The target is low molecular weight protein-tyrosine phosphatase A from Mycobacterium bovis.

Target sequence: MSDPLHVTFVCTGNICRSPMAEKMFAQQLRHRGLGDAVRVTSAGTGNWHVGSCADERAAGVLRAHGYPTDHRAAQVGTEHLAADLLVALDRNHARLLRQLGVEAARVRMLRSFDPRSGTHALDVEDPYYGDHSDFEEVFAVIESALPGLHDWVDERLARNGPS

Starting binder: NSRKILKELERMYRELLAIQDALAVLYNAQMNSPNGDEEEIQRLMQMLMFIQQLMYFVEQKMKVEERRLERQQ

Predicted structure:
Amino acid sequence: MSDPLHVTFVCTGNICRSPMAEKMFAQQLRHRGLGDAVRVTSAGTGNWHVGSCADERAAGVLRAHGYPTDHRAAQVGTEHLAADLLVALDRNHARLLRQLGVEAARVRMLRSFDPRSGTHALDVEDPYYGDHSDFEEVFAVIESALPGLHDWVDERLARNGPS
Amino acid sequence: NSRKILKELERMYRELLAIQDALAVLYNAQMNSPNGDEEEIQRLMQMLMFIQQLMYFVEQKMKVEERRLERQQ
């Protein structure tokens, strides 16, 4: 039995940005019949929210768009560092993952998957201290980037043999 | 005033970044050593992430001060 491809999303607190990305991507993969082929997780670089549910504002946006909201915050650990792909929500997350020894080929910024992104400012802003529109913006940025991430997954699954 | 506070926060951020870079050197030396100490690796990883937490909070305070300066225009 082969292990599933592991994709993990990393932000600071693991209650706003990375849980939204995780829930959206995992659900899209399930709708494509890839739920058993790809394991999706998320984690935070900080530890102050560990064990908490997603921020209610993030959960509200997810729910409004038909996505699941169940989540428990975790801090980046060995299992996340071992993922096949670590998707950083901003450059500070990507920098830390590289400092922790993750190979450059396994660390990508989320917005690097969006062909509509420019070559600068690929960060997803932290909505924690913002209002509802900031959470809607995070959702939109993630939604725009996920098709490129699906392409990445498809290419990796093709290399690993017949799906 | 916000300009003075912002300058101090920017200085703090640069100092924290330098500490994080130095810790990363120590962490990678342990990771790449055939005699690397697993407990020290874990301690250094936690220190790196702790410094990141401090940098995050300083960055948030800088954003508050930047917004205050924008309102003063």

All structures and binding outcomes here are computed predictions, not measurements.

What does L17E/F57H do to the starting binder, whose L17 rests on target R95 and F57 on target W48? The model finds binding about as likely as before. Both contacts survive and E17 adds a salt bridge to R95, apparently for little net gain, so the start remains the current lead.

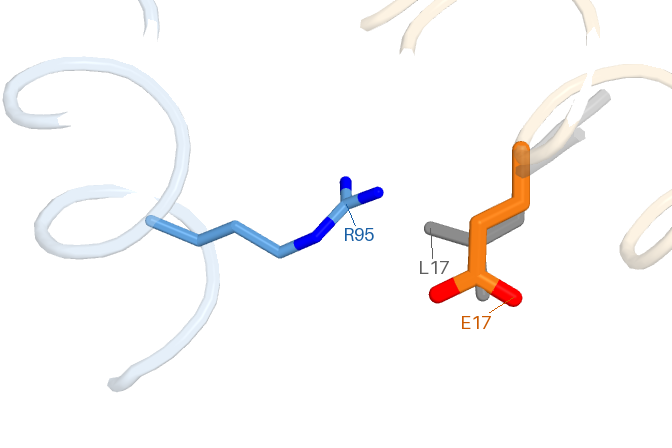
L17E beside target R95, with the old side chain in gray, the new in orange and the target in blue. Each close-up shows one of several predicted models, with close polar atoms joined by dashes; the discussion ignores those that don't recur across predictions.

Binder N28 hydrogen-bonds to the backbone of target Q99, while L48 and Q52 touch target L100 and L96, respectively. How does N28S/L48M/Q52T fare? It is less likely to bind, by the model. M48 spreads over target L96, Q99 and L100, and T52 keeps L96, but S28 loses the backbone bond and binder D21 its salt bridge to target R95. Those losses may outweigh the added packing.

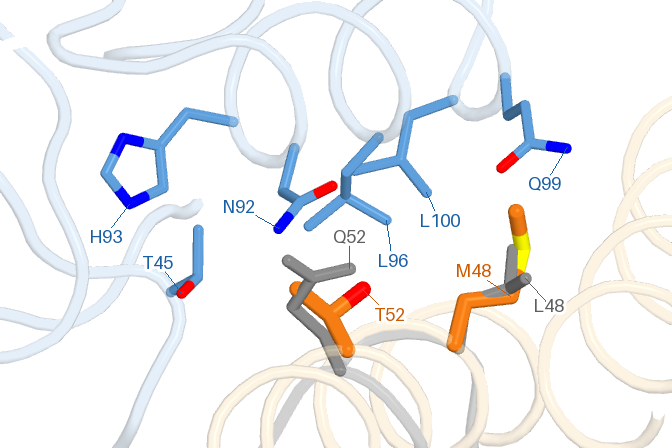
L48M and Q52T near target L96, Q99 and L100.

What about Y13F/M49L, where Y13 grazes target N92 and M49 lies against target Q75? The predicted chance of binding hardly moves. L49 keeps Q75 and also reaches target T45, suggesting that leucine can stand in for methionine.

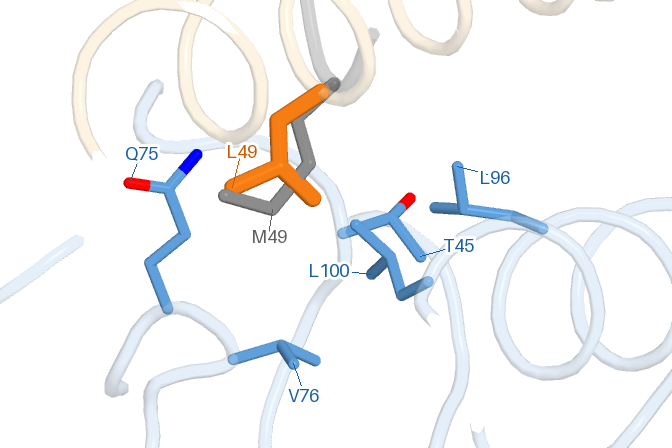
M49L near target T45 and Q75.

Does Y13F/M49L/Q52N, which also shortens the glutamine resting on target L96, behave differently? Again the model sees no real change. N52 retains L96 and hydrogen-bonds to target T45, but packing lost elsewhere may cancel any benefit.

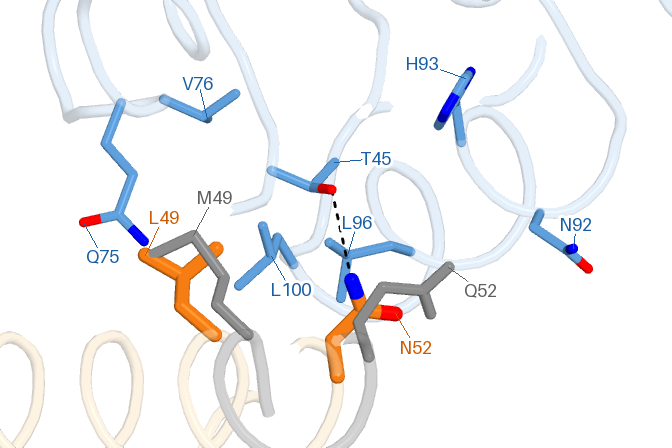
M49L and Q52N near target T45, Q75 and L96.

Binder Y56 nestles against target T12 and W48 and hydrogen-bonds to D126, while binder F57 also touches W48. What follows from Y56M/F57L? Binding becomes far less likely in the model. M56 meets target T12 and N92 but has no hydroxyl for D126, and L57 finds no lasting partner. Losing that bond and both rings against W48 probably explains the drop.

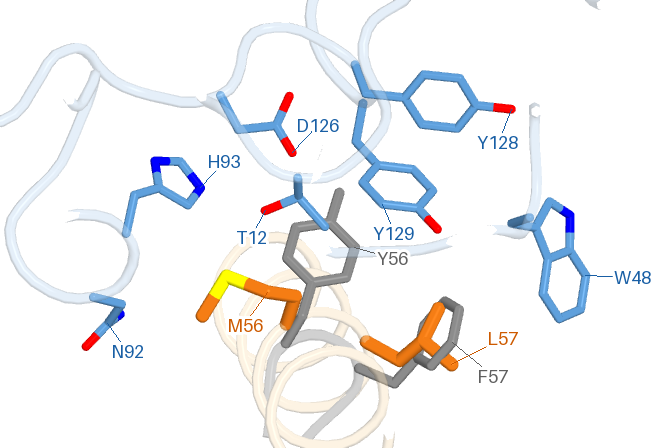
Y56M and F57L near target T12, W48 and D126.

And D21Y/Y56M, which keeps F57 but replaces the aspartate that pairs with target R95 and hydrogen-bonds to Q99? This variant, too, is predicted to be far less likely to bind. Y21 makes no stable contact, and M56 touches target T12 and D126 without a hydrogen bond. The shared Y56M is the natural suspect, though it is never tested alone.

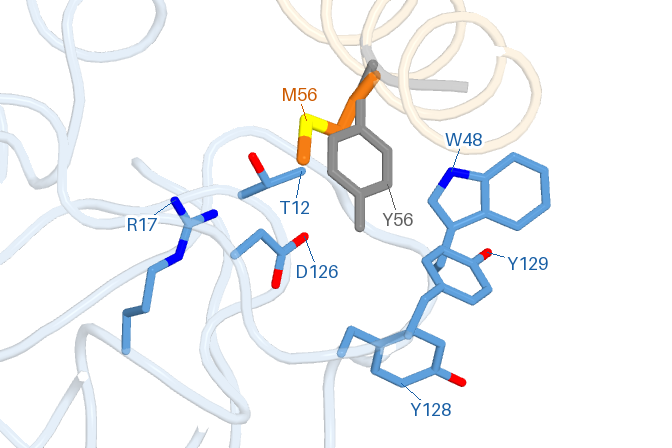
Y56M near target T12, W48 and D126.

How does M49L/Q52N do with Y13 left intact, changing just those neighbors of target Q75 and L96? By the model it is level with the start, which is still the current lead. N52 again bonds to target T45, perhaps offset by binder L17 and D21 letting go of target R95.

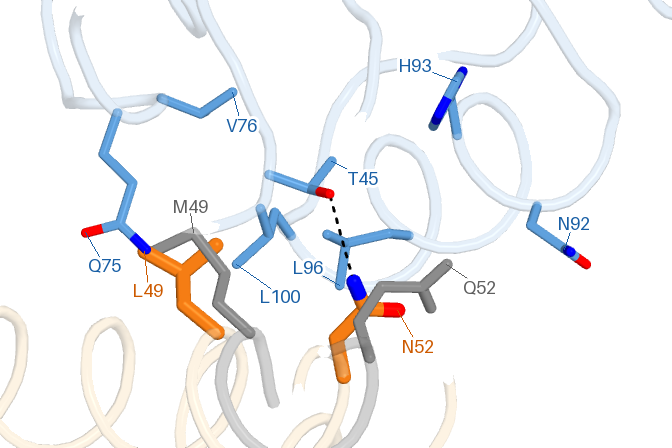
M49L and Q52N beside target T45, Q75 and L96.

Suppose the same two residues, M49 on target Q75 and Q52 on target L96, undergo M49L/Q52E instead? The model rates this variant more likely to bind, and it becomes the current lead. E52 keeps L96 and takes over the salt bridge to target R95 from binder D21. Only position 52 differs from the previous variant, so the gain probably reflects glutamate's charge and reach.

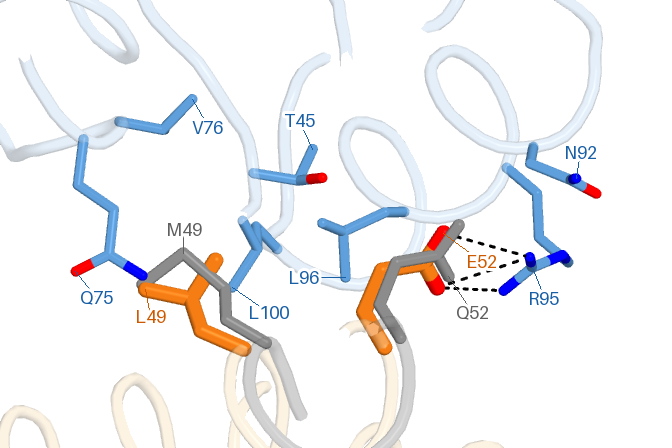
Q52E and M49L near target Q75, R95 and L96.

Binder Q53 now lies on target G46 and W48 and bonds to the N47 backbone, whereas binder A22 and Q72 have no regular partners. What comes of A22G/Q53R/Q72E? Predicted binding is far less likely. R53 holds only W48, and binder Y56 slips off that ring. Arginine may fit this target loop poorly, although glycine could also destabilize the binder's first helix.

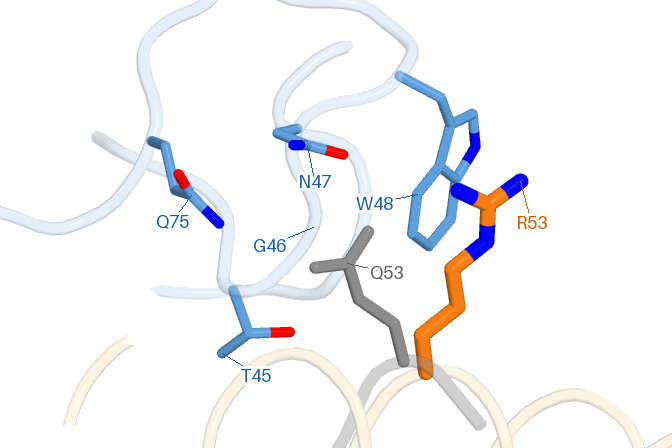
Q53R near target G46, N47 and W48.

What if that arginine arrives in N28S/L49Y/Q53R, which also alters the residues meeting the target's Q99 backbone and Q75? Once more, the model finds binding far less likely. Y49 packs broadly and bonds to the backbone of target V76, but S28 disengages, R53 keeps only target W48, and binder E52 loses its salt bridge. Both Q53R variants fall sharply, which casts suspicion on arginine without isolating it.

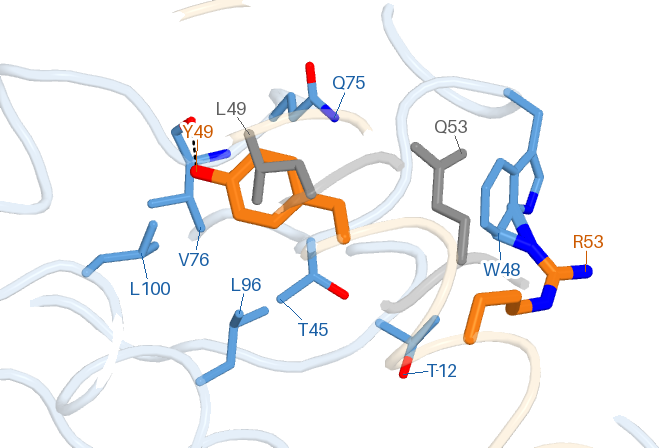
L49Y and Q53R near target W48, Q75 and V76.

In the current lead, Y13 hydrogen-bonds to target N92 and M45 touches target L100. Where does Y13W/M45F land? It is slightly more likely to bind, by the model, and both mutations are carried forward. W13 only brushes target N92 and R95, while F45 spans target L81 and L100. Fuller coverage of these hydrophobic residues may help, though the two mutations' effects cannot be separated.

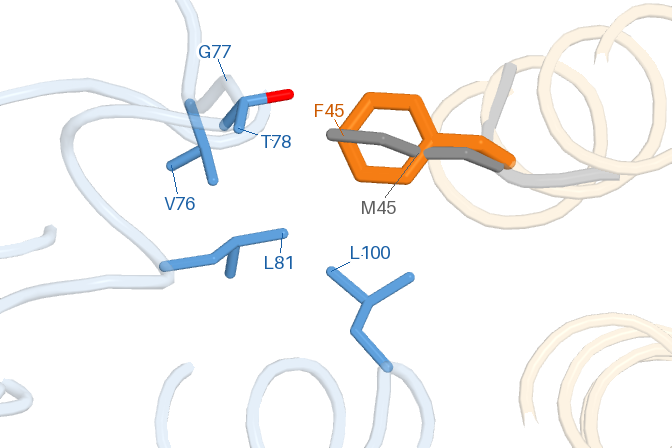
M45F near target L81 and L100.

Does added negative charge matter in Q60E/Q72E, given that Q60 leans on target Y129 and Q72 has no settled contact? The prediction is essentially unchanged, and neither mutation is kept. E60 leaves Y129 and sits near the likewise negative target D126. That looks unfavorable, so the contacts do not explain the tie.

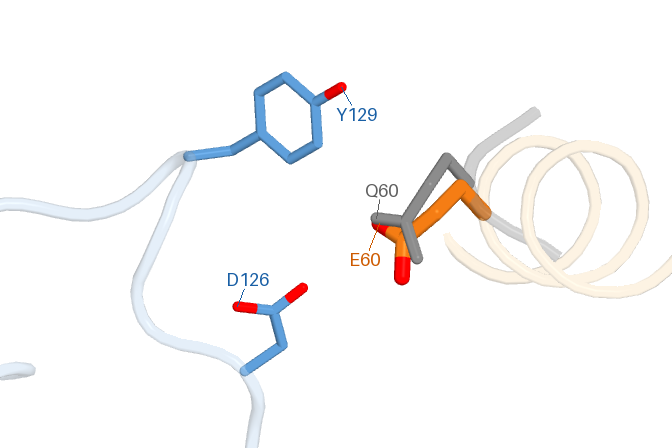
Q60E near target D126 and Y129.

What happens with E15R/E52D, which changes the unengaged E15 and shortens the acid paired with target R95? The modelled likelihood of binding falls. D52 still touches target L96 and bonds to T45, but the salt bridge is gone, as are binder Q20's hydrogen bonds. Aspartate seems too short for R95, though E15R may contribute.

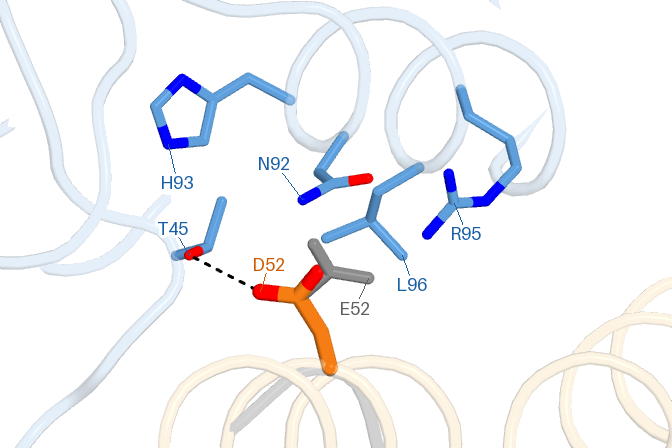
E52D near target T45, R95 and L96.

Binder Q20 hydrogen-bonds to target R95 and Q99, and binder D21 to the same Q99. How does Q20Y/D21T compare? It is far less likely to bind, according to the model, which cannot place this binder reliably. New contacts are therefore unknown, but disruption of that polar network is a plausible cause.

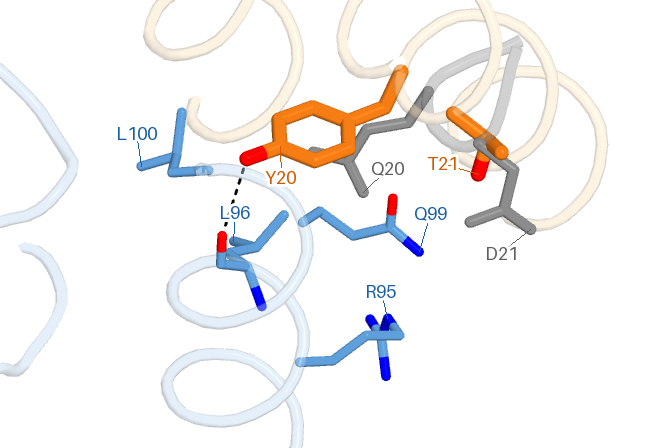
Q20Y and D21T with target R95 and Q99.

What of N28L/L48V/Q60Y, with N28 bonded to the target's Q99 backbone, L48 on target L100 and Q60 on target Y129? Binding is more likely by the model, making this the current lead. L28 skims target Q99, L100 and G101, V48 and Y60 keep their predecessors' partners, and binder F45 gains target V76. A smaller residue at 48 might let the neighboring packing settle, but the mutations share the credit.

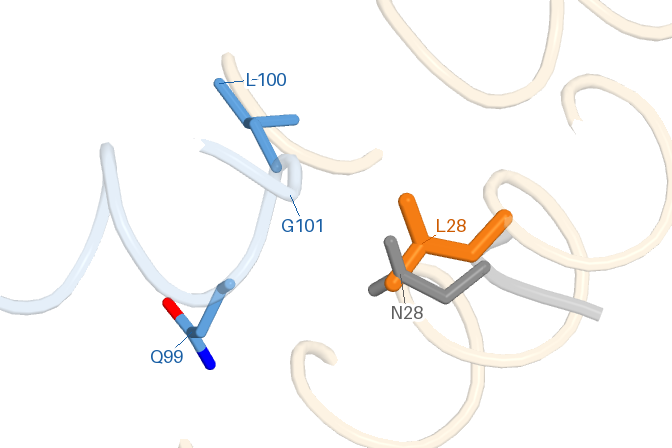
N28L near target Q99, L100 and G101.

With F45 now covering target V76, L81 and L100, and Y60 against target Y129, what does F45L/Y60Q change? Very little in the predicted chance of binding, so the current lead stands. L45 touches target G77, L81 and L100, and Q60 keeps Y129, suggesting that neither position requires a ring.

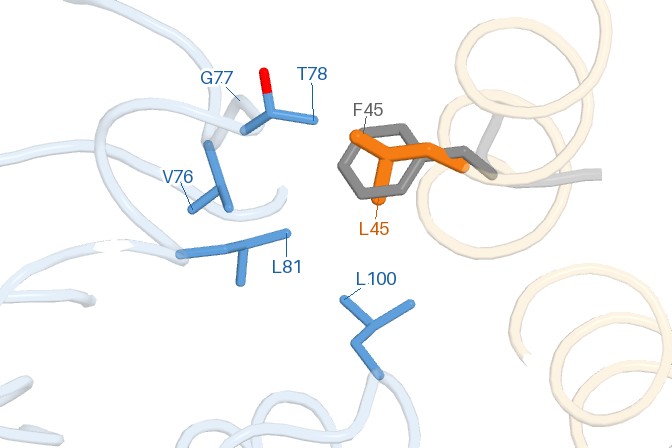
F45L near target G77, L81 and L100.

Binder R14 has no persistent contact, L28 lightly touches the target around Q99, and Y60 rests on target Y129. How does R14A/L28N/Y60Q turn out? The model judges it about equally likely to bind, and it is not adopted. N28 regains its backbone bond and Q60 holds Y129. Reverting both at little cost hints that L48V mattered in the earlier gain, although R14A clouds the comparison.

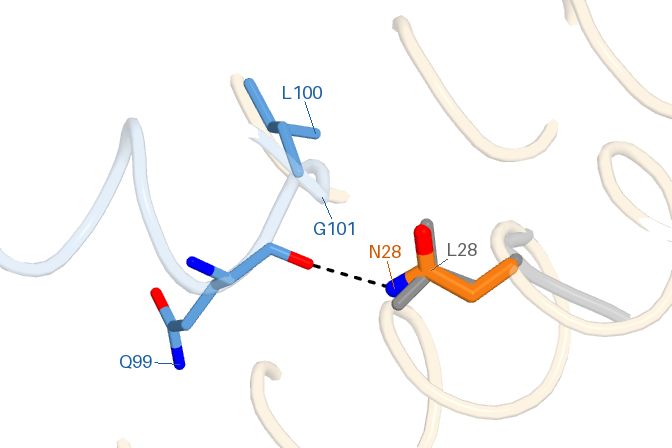
L28N near target Q99, L100 and G101.

The best design overall carries Y13W/N28L/M45F/L48V/M49L/Q52E/Q60Y and is, by the model, far more likely to bind than the start, with a confidently predicted interface.

Final binder: NSRKILKELERMWRELLAIQDALAVLYLAQMNSPNGDEEEIQRLFQMVLFIEQLMYFVEYKMKVEERRLERQQ

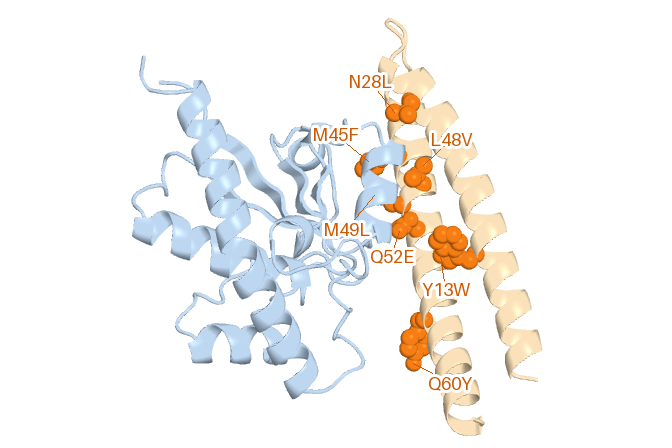
The final complex, with the target in pale blue, the binder in pale orange and side chains changed from the start as orange spheres.

For this target, the predictions favor a binder whose second helix carries most of the interface. They favor glutamate at 52, long enough to reach target R95; glutamine at 53 against target G46 and W48; and tyrosine at 56, offering a ring to target T12 and W48 and a hydroxyl to D126. Hydrophobic side chains at binder 45, 48 and 49 suit target L81, L96 and L100. On the first helix, polar Q20 and D21 together engage target R95 and Q99. Binder E59 and K63 meet target N92 and E125 but are never varied, while position 60 appears tolerant.

The changes to avoid, each seen only alongside other mutations, are methionine at binder 56, arginine at 53, aspartate or threonine at 52, serine at 28, and disruption of the Q20 and D21 pair. Additional contacts alone do not improve the predictions, particularly when they come at the expense of these polar and aromatic anchors.